Designing a nanobody against succinate dehydrogenase assembly factor 2

The target is mitochondrial succinate dehydrogenase assembly factor 2: MKTRIPLPPWPERTDEPIDIKRRRLLYESRKRGMLENCILLSIFAKQYLNTMTYSQLQQYDRLINEPSNDWDIYYWATEAYPTPEVYQGEVMDLLKEFTKNRNHEQRLDAPSLEYLEEESK

The starting nanobody, numbered sequentially along its chain: QVQLQESGGGLVQAGGSLRLSCAASEHLGLVLTVGWFRQAPGKEREFVAAIRLLLGSTYYADSVKGRFTISRDNAKRTQYLQMSSLKPEDTAVYYCAAFTRAYKRYRVANVSYWGQGTQVTVSS

A model of the two together, with the target as the first chain:
């Protein structure tokens, strides 16, 4: 008897406890391949990850971890390019508004770069 | 599940003022916009006012512009509708509303969470 479960296109972490998922996503938001995303996503995650449901955390997880080109996330968030349907949703809508608000408030203090350090305890 | 609770409704004479409040539980999902709708007897529920939580932009139905002001205290998760120069045609049940997606128009069908409603009655 041969039974195979198809692999998902993006390997979803279905058994991850919510607290661990939040901590991992906070860390991954800080560790991006470009400074603009490090700043944008770390501030966004700090403000919203603790209020997200598990489903919303999955949306965010896919958004920041599935795309192969980190610049695409930035271009979608700033609305320079249209967001692919697979990433559209509540989290992406919030990120776009968050990004627009930050650009409007560009004269406000930037977050401390201490949040971008490898070790935070 | 989001819980929205309105307060501040009541009976007021024409020309008077009233302030409605709507508080949200801490178990909200992501909310982009909050607002108010109203339903007069025998009429469909209609948009009154909305405020975008991050951007601060406010939107009003033409029938209330200049008389109603929506505001938000994000720390308390509470929005307010200050109603002035009230008219008998403002008599309705007023509903607090929250949207979790971005929309160009604030339609009943797009509301993600509703409050229970509070009655406002404006007498002649």
């Amino acid at each position: 008897m041969k039974t195979r479960i198809p692999l998902p296109p993006w390997p979803e972490r279905t058994d991850e406890p919510i607290d661990i998922k939040r901590r991992r996503l906070l860390y991954e938001s800080r560790k991006r391949g470009m400074l603009e995303n490090c700043i944008l996503l770390s501030i966004f995650a700090k403000q919203y990850l603790n209020t997200m449901t598990y489903s919303q955390l999955q949306q965010y997880d896919r958004l920041i971890n599935e795309p192969s080109n980190d610049w695409d996330i930035y271009y979608w968030a700033t609305e320079a390019y249209p967001t692919p349907e697979v990433y559209q949703g509540e989290v992406m809508d919030l990120l776009k508004e968050f990004t627009k608000n930050r650009n409007h408030e560009q004269r406000l203090d930037a977050p401390s770069l201490e949040y971008l350090e490898e070790e935070s305890k | 599940q989001v819980q929205l609770q309105e307060s501040g409704g009541g009976l007021v004479q024409a020309g008077g003022s009233l302030r409605l409040s709507c508080a949200a539980s801490e178990h909200l999902g992501l909310v982009l916009t909050v607002g108010w709708f109203r339903q007069a007897p025998g009429k469909e529920r209609e948009f009154v006012a909305a405020i975008r939580l991050l951007l601060g932009s406010t939107y009003y139905a033409d029938s209330v512009k200049g008389r109603f002001t929506i505001s938000r205290d994000n720390a308390k998760r509470t929005q307010y509708l200050q109603m002035s120069s009230l008219k008998p045609e403002d008599t309705a049940v007023y509903y607090c509303a929250a949207f979790t997606r971005a929309y160009k128009r604030y339609r009943v069908a797009n509301v993600s969470y509703w409050g229970q409603g509070t009655q406002v009655t404006v007498s002649s």

Every structure and every effect on binding below is a computational prediction, not a measurement.

1. The first round makes the mutation N110S in the binder's CDR3 loop, where N110 has no lasting contact with the target. N110S likely favors complex formation, and the variant becomes the baseline, the best design so far. Serine makes no lasting contact either. The binder's pose shifts, but the contacts do not explain the gain.

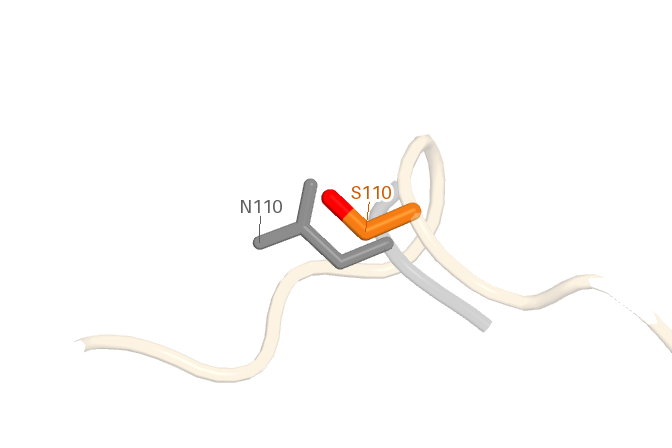
The N110S site, with the old side chain gray and the new one orange; target residues, blue in close-ups, are too distant to appear here. The close-ups each come from a single predicted structure, whose polar contacts are dashed; the text goes by what most predictions agree on, which may be fewer bonds.

2. Next come L53I and L54E in CDR2, with S110N undoing the previous mutation. Of the old residues, only L54 engages the target, resting against its E97 and F98. The combination is predicted to strengthen binding greatly and becomes the baseline. The pose shifts, and E54 keeps those neighbors, leans on target Y48, and hydrogen bonds to target Q47, Y48 and N101, with a backbone bond to N101 too. I53 and N110 make no stable contact. A carboxylate can accept hydrogen bonds where leucine's side chain cannot, a plausible reason for the gain, though L54E is not tested alone.

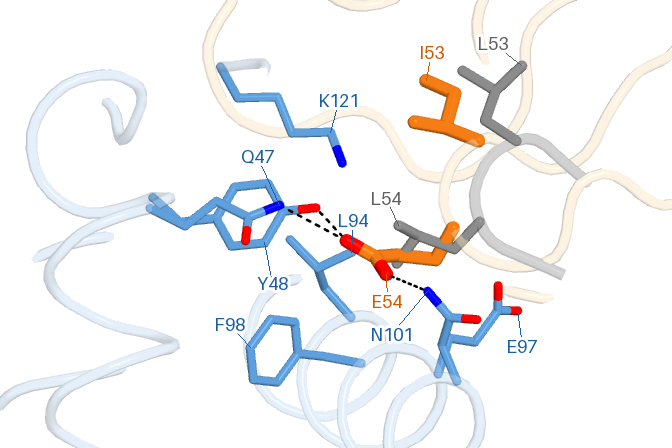
L54E and L53I beside target residues including Q47, Y48, E97, F98 and N101.

3. This round combines G29Y and L30E in CDR1 with L55K. Binder G29 grazes target T51, T53 and Q56, while L55 lies against target E97 and K100. L30 nestles among target Y48, T51, M52, Q56, V91 and L94, with a backbone hydrogen bond to Q56. Applied to the baseline, the mutations strongly disfavor predicted binding and are dropped. No reliable pose emerges. Putting a charge into L30's largely hydrophobic surroundings could be costly, though either other mutation may contribute.

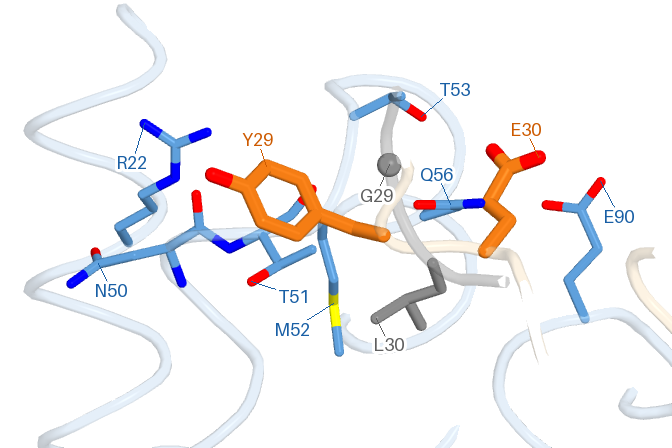
L30E and G29Y laid onto the baseline pose, near target T51, M52, T53 and Q56.

4. R101L changes a CDR3 arginine that lies along target G89, E90 and D93 and forms a salt bridge with D93. In this variant, the binder's predicted hold on the target is far weaker, so arginine stays. The binder can no longer be placed with confidence. Leucine is shorter and uncharged, which suggests that this acidic patch needs arginine's charge, its reach, or both.

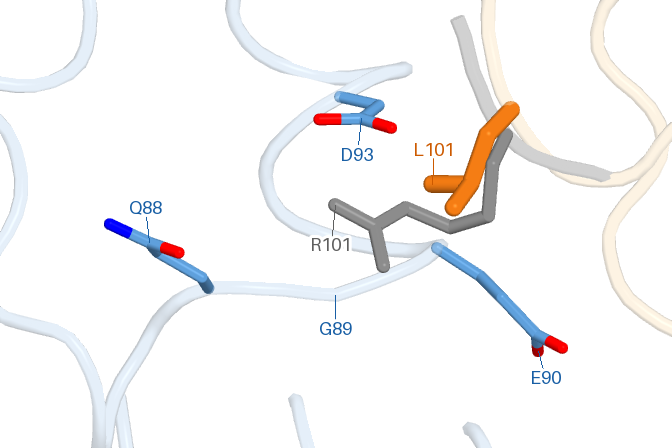
R101L overlaid on the baseline pose, with target Q88, G89, E90 and D93.

5. Here the binder carries E54L, L55I and T100P. In the baseline, E54 hydrogen bonds to target Q47, Y48 and N101, L55 meets target E97 and K100, and T100 in CDR3 touches and hydrogen bonds to target E90. The variant is expected to underperform the baseline by a wide margin and is set aside. Its pose is uncertain. Leucine and proline both remove hydrogen bonding groups, and proline may also distort the loop, but their effects cannot be separated.

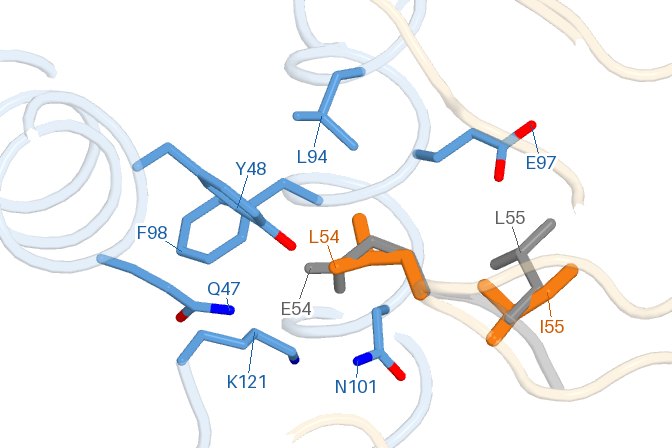
E54L and L55I placed on the baseline pose, near target Q47, Y48, E97, F98 and N101.

6. L32T alters a CDR1 leucine that sits against target D93, L94 and E97. The mutation likely disfavors complex formation to a large degree, and the baseline stands. The pose shifts, and T32 reaches only target L94. Threonine is smaller and more polar, so it probably cannot cover this stretch of helix as leucine does.

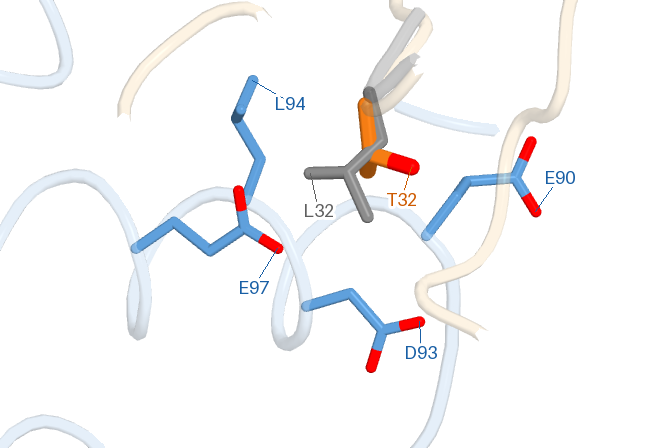
L32T with target E90, D93, L94 and E97.

7. L30M, T100S and R101L arrive together. Binder L30 occupies the patch around target M52, V91 and L94, while T100 and R101 bond to target E90 and D93, respectively. The set sharply weakens computed binding and is not kept. There is no dependable pose to inspect. R101L was damaging alone and may be enough to explain the loss, so little can be said about the two gentler swaps.

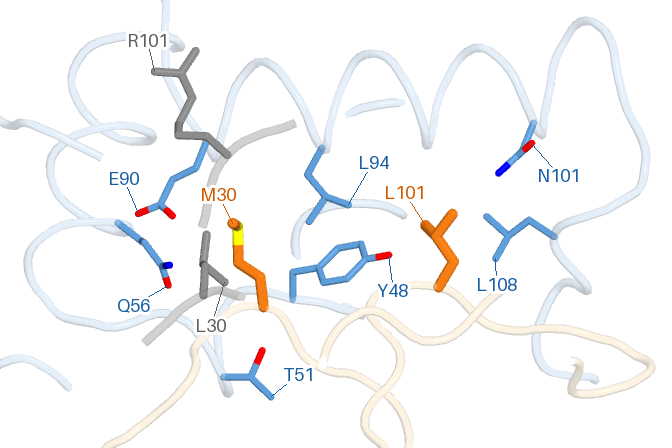
L30M and R101L, with target residues including Y48, T51, Q56, E90 and L94.

8. The mutations are L28I, R52K and E54L. Binder L28 only brushes target T53, R52 in CDR2 forms a salt bridge with target E97, and E54 bonds to target Q47, Y48 and N101. Added to the baseline, they are predicted to disfavor binding heavily, and none is retained. In the shifted pose, I28 has no stable contact and K52 preserves the salt bridge. L54 touches target E97 and F98 without glutamate's hydrogen bonds, and binder L30 loses its contact with target T51 and its backbone bond to Q56. The lost hydrogen bonds are a plausible cause, though no mutation is isolated.

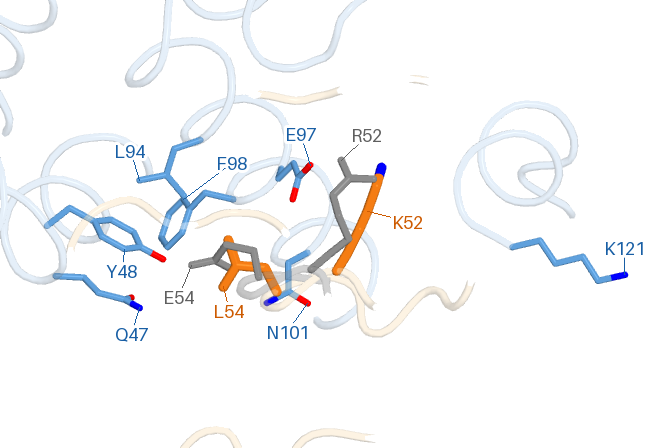
E54L and R52K near target Q47, Y48, E97, F98 and N101.

9. This round tries L28I, T100H and R101T. Binder L28 skims target T53, while T100 and R101 hold the acidic pair E90 and D93. The variant's modelled grip on the target is much weaker, and the baseline is unchanged. No convincing pose is found. Threonine at 101 cannot replace the salt bridge, and histidine may be too bulky at 100.

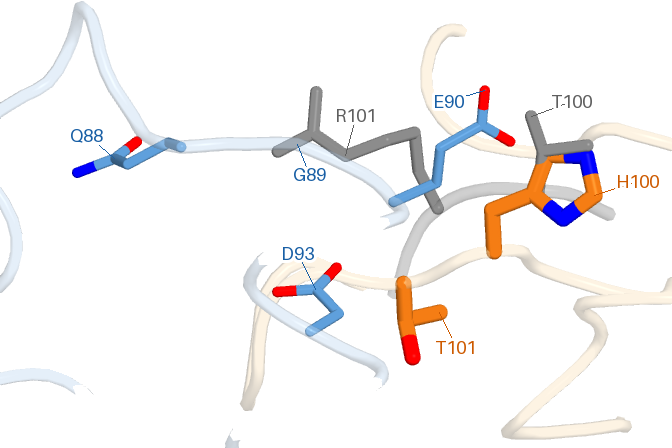
R101T and T100H with target Q88, G89, E90 and D93.

10. Now the binder carries L32V, E54Q and S57T. L32 covers target D93, L94 and E97, E54 bonds to target Q47, Y48 and N101, and S57 in CDR2 has no regular partner. This design falls far short of the baseline in predicted binding and is discarded. Its placement is unresolved. The swaps look mild, but valine shortens a packing side chain and glutamine removes a charge, and either could matter.

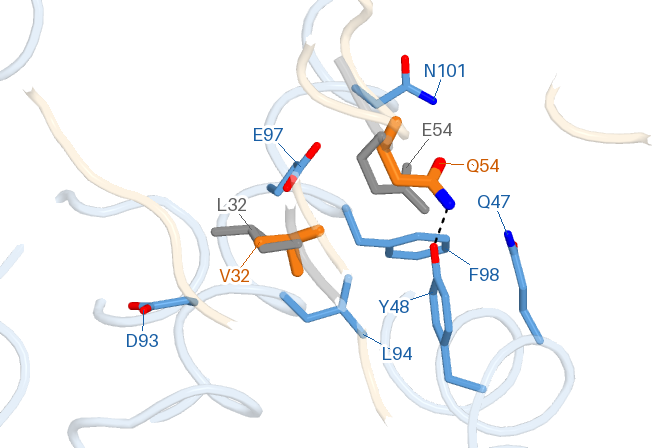
E54Q and L32V with target Q47, Y48, D93, L94, E97, F98 and N101.

11. G29R, L55E and R101K span all three binding loops. G29 lightly touches target T51, T53 and Q56, L55 rests on target E97 and K100, and R101 pairs with target D93. Together they likely make complex formation far less favorable, and they are dropped. With no trustworthy pose, the reasons are tentative. Lysine keeps the charge at 101 but changes its geometry, arginine may crowd position 29, and E55 could repel target E97.

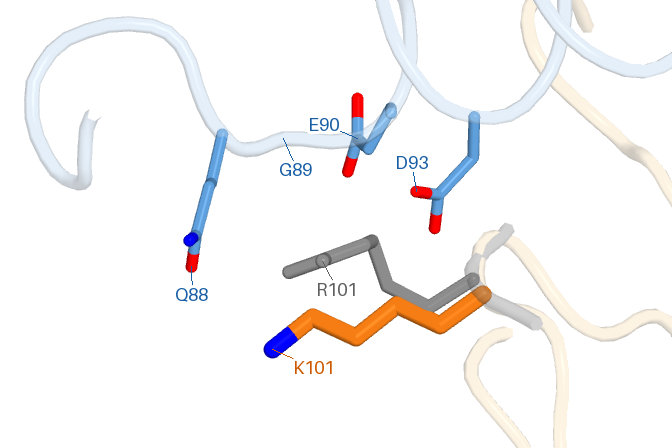
R101K superimposed on the baseline pose, beside target Q88, G89, E90 and D93.

12. Next are G29D, L32Q and L55M. Binder G29 sits at the edge of target T51, T53 and Q56, while L32 and L55 both lean on the helix bearing target E97. The mutations are computed to weaken binding severely, so the baseline stays. The model settles on no clear arrangement. Polar glutamine may be a poor partner for target L94, and aspartate may not fit where glycine did.

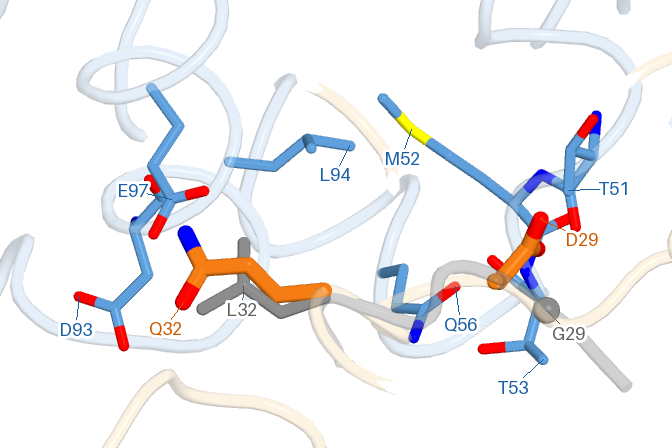
L32Q and G29D laid onto the baseline pose, with target T51, M52, T53, Q56, D93, L94 and E97.

13. R52W, E54G and R101F replace charged binder residues. The arginines form salt bridges with target E97 and D93, and E54 bonds to target Q47, Y48 and N101. Introduced into the baseline, the set is expected to disfavor binding greatly and is rejected. No firm pose results. Aromatic rings cannot form those salt bridges and glycine has no side chain to offer, so much of the polar interface is probably lost at once.

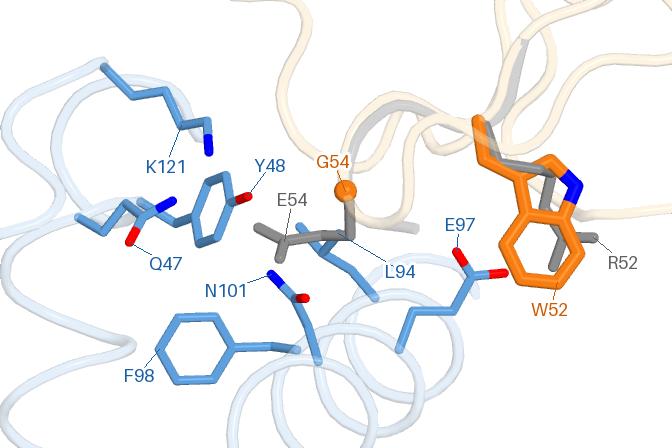
E54G and R52W overlaid on the baseline pose, near target Q47, Y48, E97, F98 and N101.

14. This round brings G29I, L32I and A102N. G29 grazes the area around target T53, L32 lies on target D93, L94 and E97, and A102 in CDR3 tucks against D93 with a backbone hydrogen bond. The variant's hold is predicted to be far weaker, and it goes no further. The pose is too uncertain to read. Enlarging the small residues at 29 and 102 could cause crowding, but the responsible mutation is unknown.

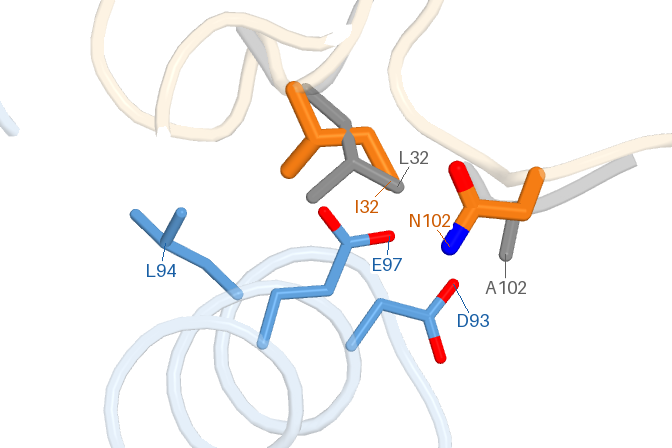
L32I and A102N placed on the baseline pose, with target D93, L94 and E97.

15. The binder next takes G29L, L55H and R101N. G29 borders target T51, T53 and Q56, L55 contacts target E97 and K100, and R101 bridges to target D93. It trails the baseline badly in computed binding and is not carried forward. No credible pose appears. Asparagine removes the positive charge at 101, echoing round 4, although the other mutations may add to the loss.

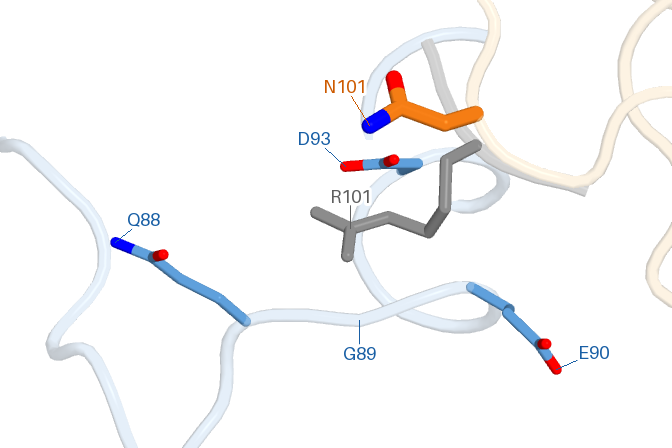
R101N superimposed on the baseline pose, with target Q88, G89, E90 and D93.

16. L32I is paired with Y106F and A109E in CDR3. L32 rests on target D93, L94 and E97, while Y106 and A109 have no persistent target contact. The combination likely favors complex formation and becomes the new baseline. The pose shifts, I32 keeps leucine's partners, and F106 and E109 make no stable contact, so the contacts do not account for the gain. Isoleucine's similar size and hydrophobicity appear acceptable here, which points suspicion in round 14 toward G29I or A102N.

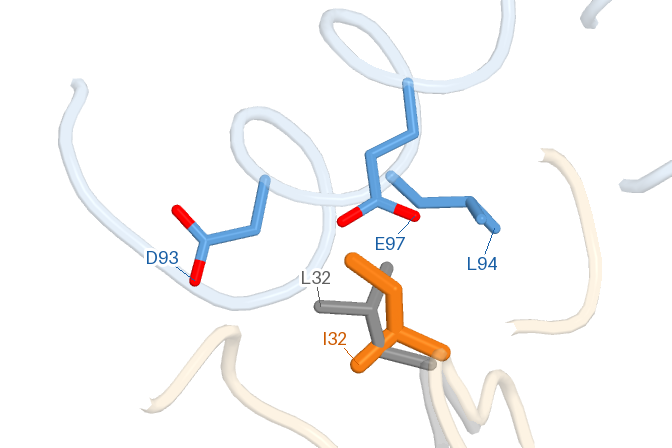
L32I beside target D93, L94 and E97.

17. G29L alone replaces the glycine that just reaches target T51, T53 and Q56. It is predicted to weaken binding drastically, so glycine stays. The variant has no reliable pose. A side chain here may collide with the target, or the loop may need glycine's backbone freedom to seat neighboring L30. Either would fit the losses in every other round that mutates G29.

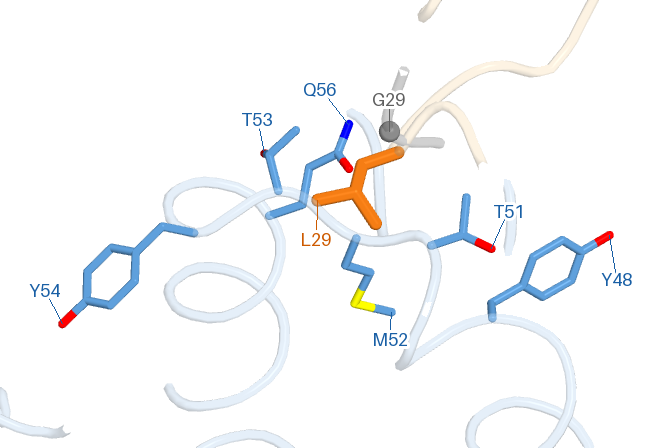
G29L laid onto the baseline pose, with target Y48, T51, M52, T53, Y54 and Q56.

The best design overall comes from round 16: QVQLQESGGGLVQAGGSLRLSCAASEHLGLVITVGWFRQAPGKEREFVAAIRIELGSTYYADSVKGRFTISRDNAKRTQYLQMSSLKPEDTAVYYCAAFTRAYKRFRVENVSYWGQGTQVTVSS

It differs from the start by L32I, L53I, L54E, Y106F and A109E. Its predicted binding is far better than the starting nanobody's, and its interface is modelled with confidence.

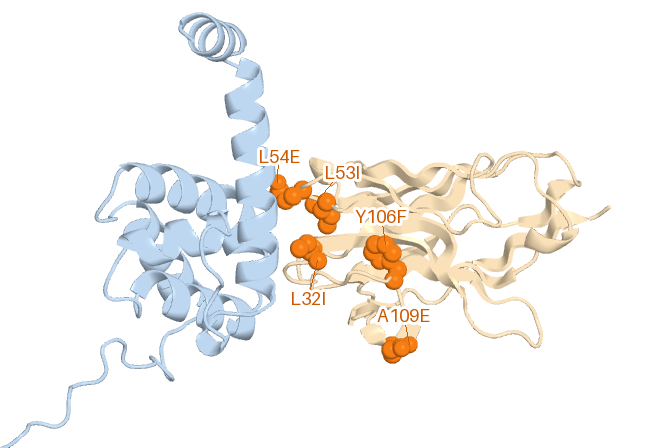
The final complex, with the target pale blue, the binder pale orange and side chains that differ from the start as orange spheres.

Against this target, the predictions favor hydrophobic packing from CDR1, supported by matched polar contacts from the other loops. In CDR1, that means glycine at 29, leucine at 30 for the patch around target Y48, M52, V91 and L94, and leucine or isoleucine at 32. In CDR2, the favored arrangement has a positive residue at 52 facing target E97, glutamate at 54 bonding to target Q47, Y48 and N101, and leucine at 55 along target E97 and K100. In CDR3, T100 hydrogen bonds to target E90, while R101 and A102 hold target D93 through a salt bridge and a backbone hydrogen bond.

The clearest things to avoid, each predicted to be costly on its own, are a bulky residue such as leucine at binder position 29, a small polar one such as threonine at 32, and a neutral one such as leucine at 101. Evidence from combined mutations is less direct, but it also argues against putting a charge at 30 or 55 and against giving up the glutamate at 54.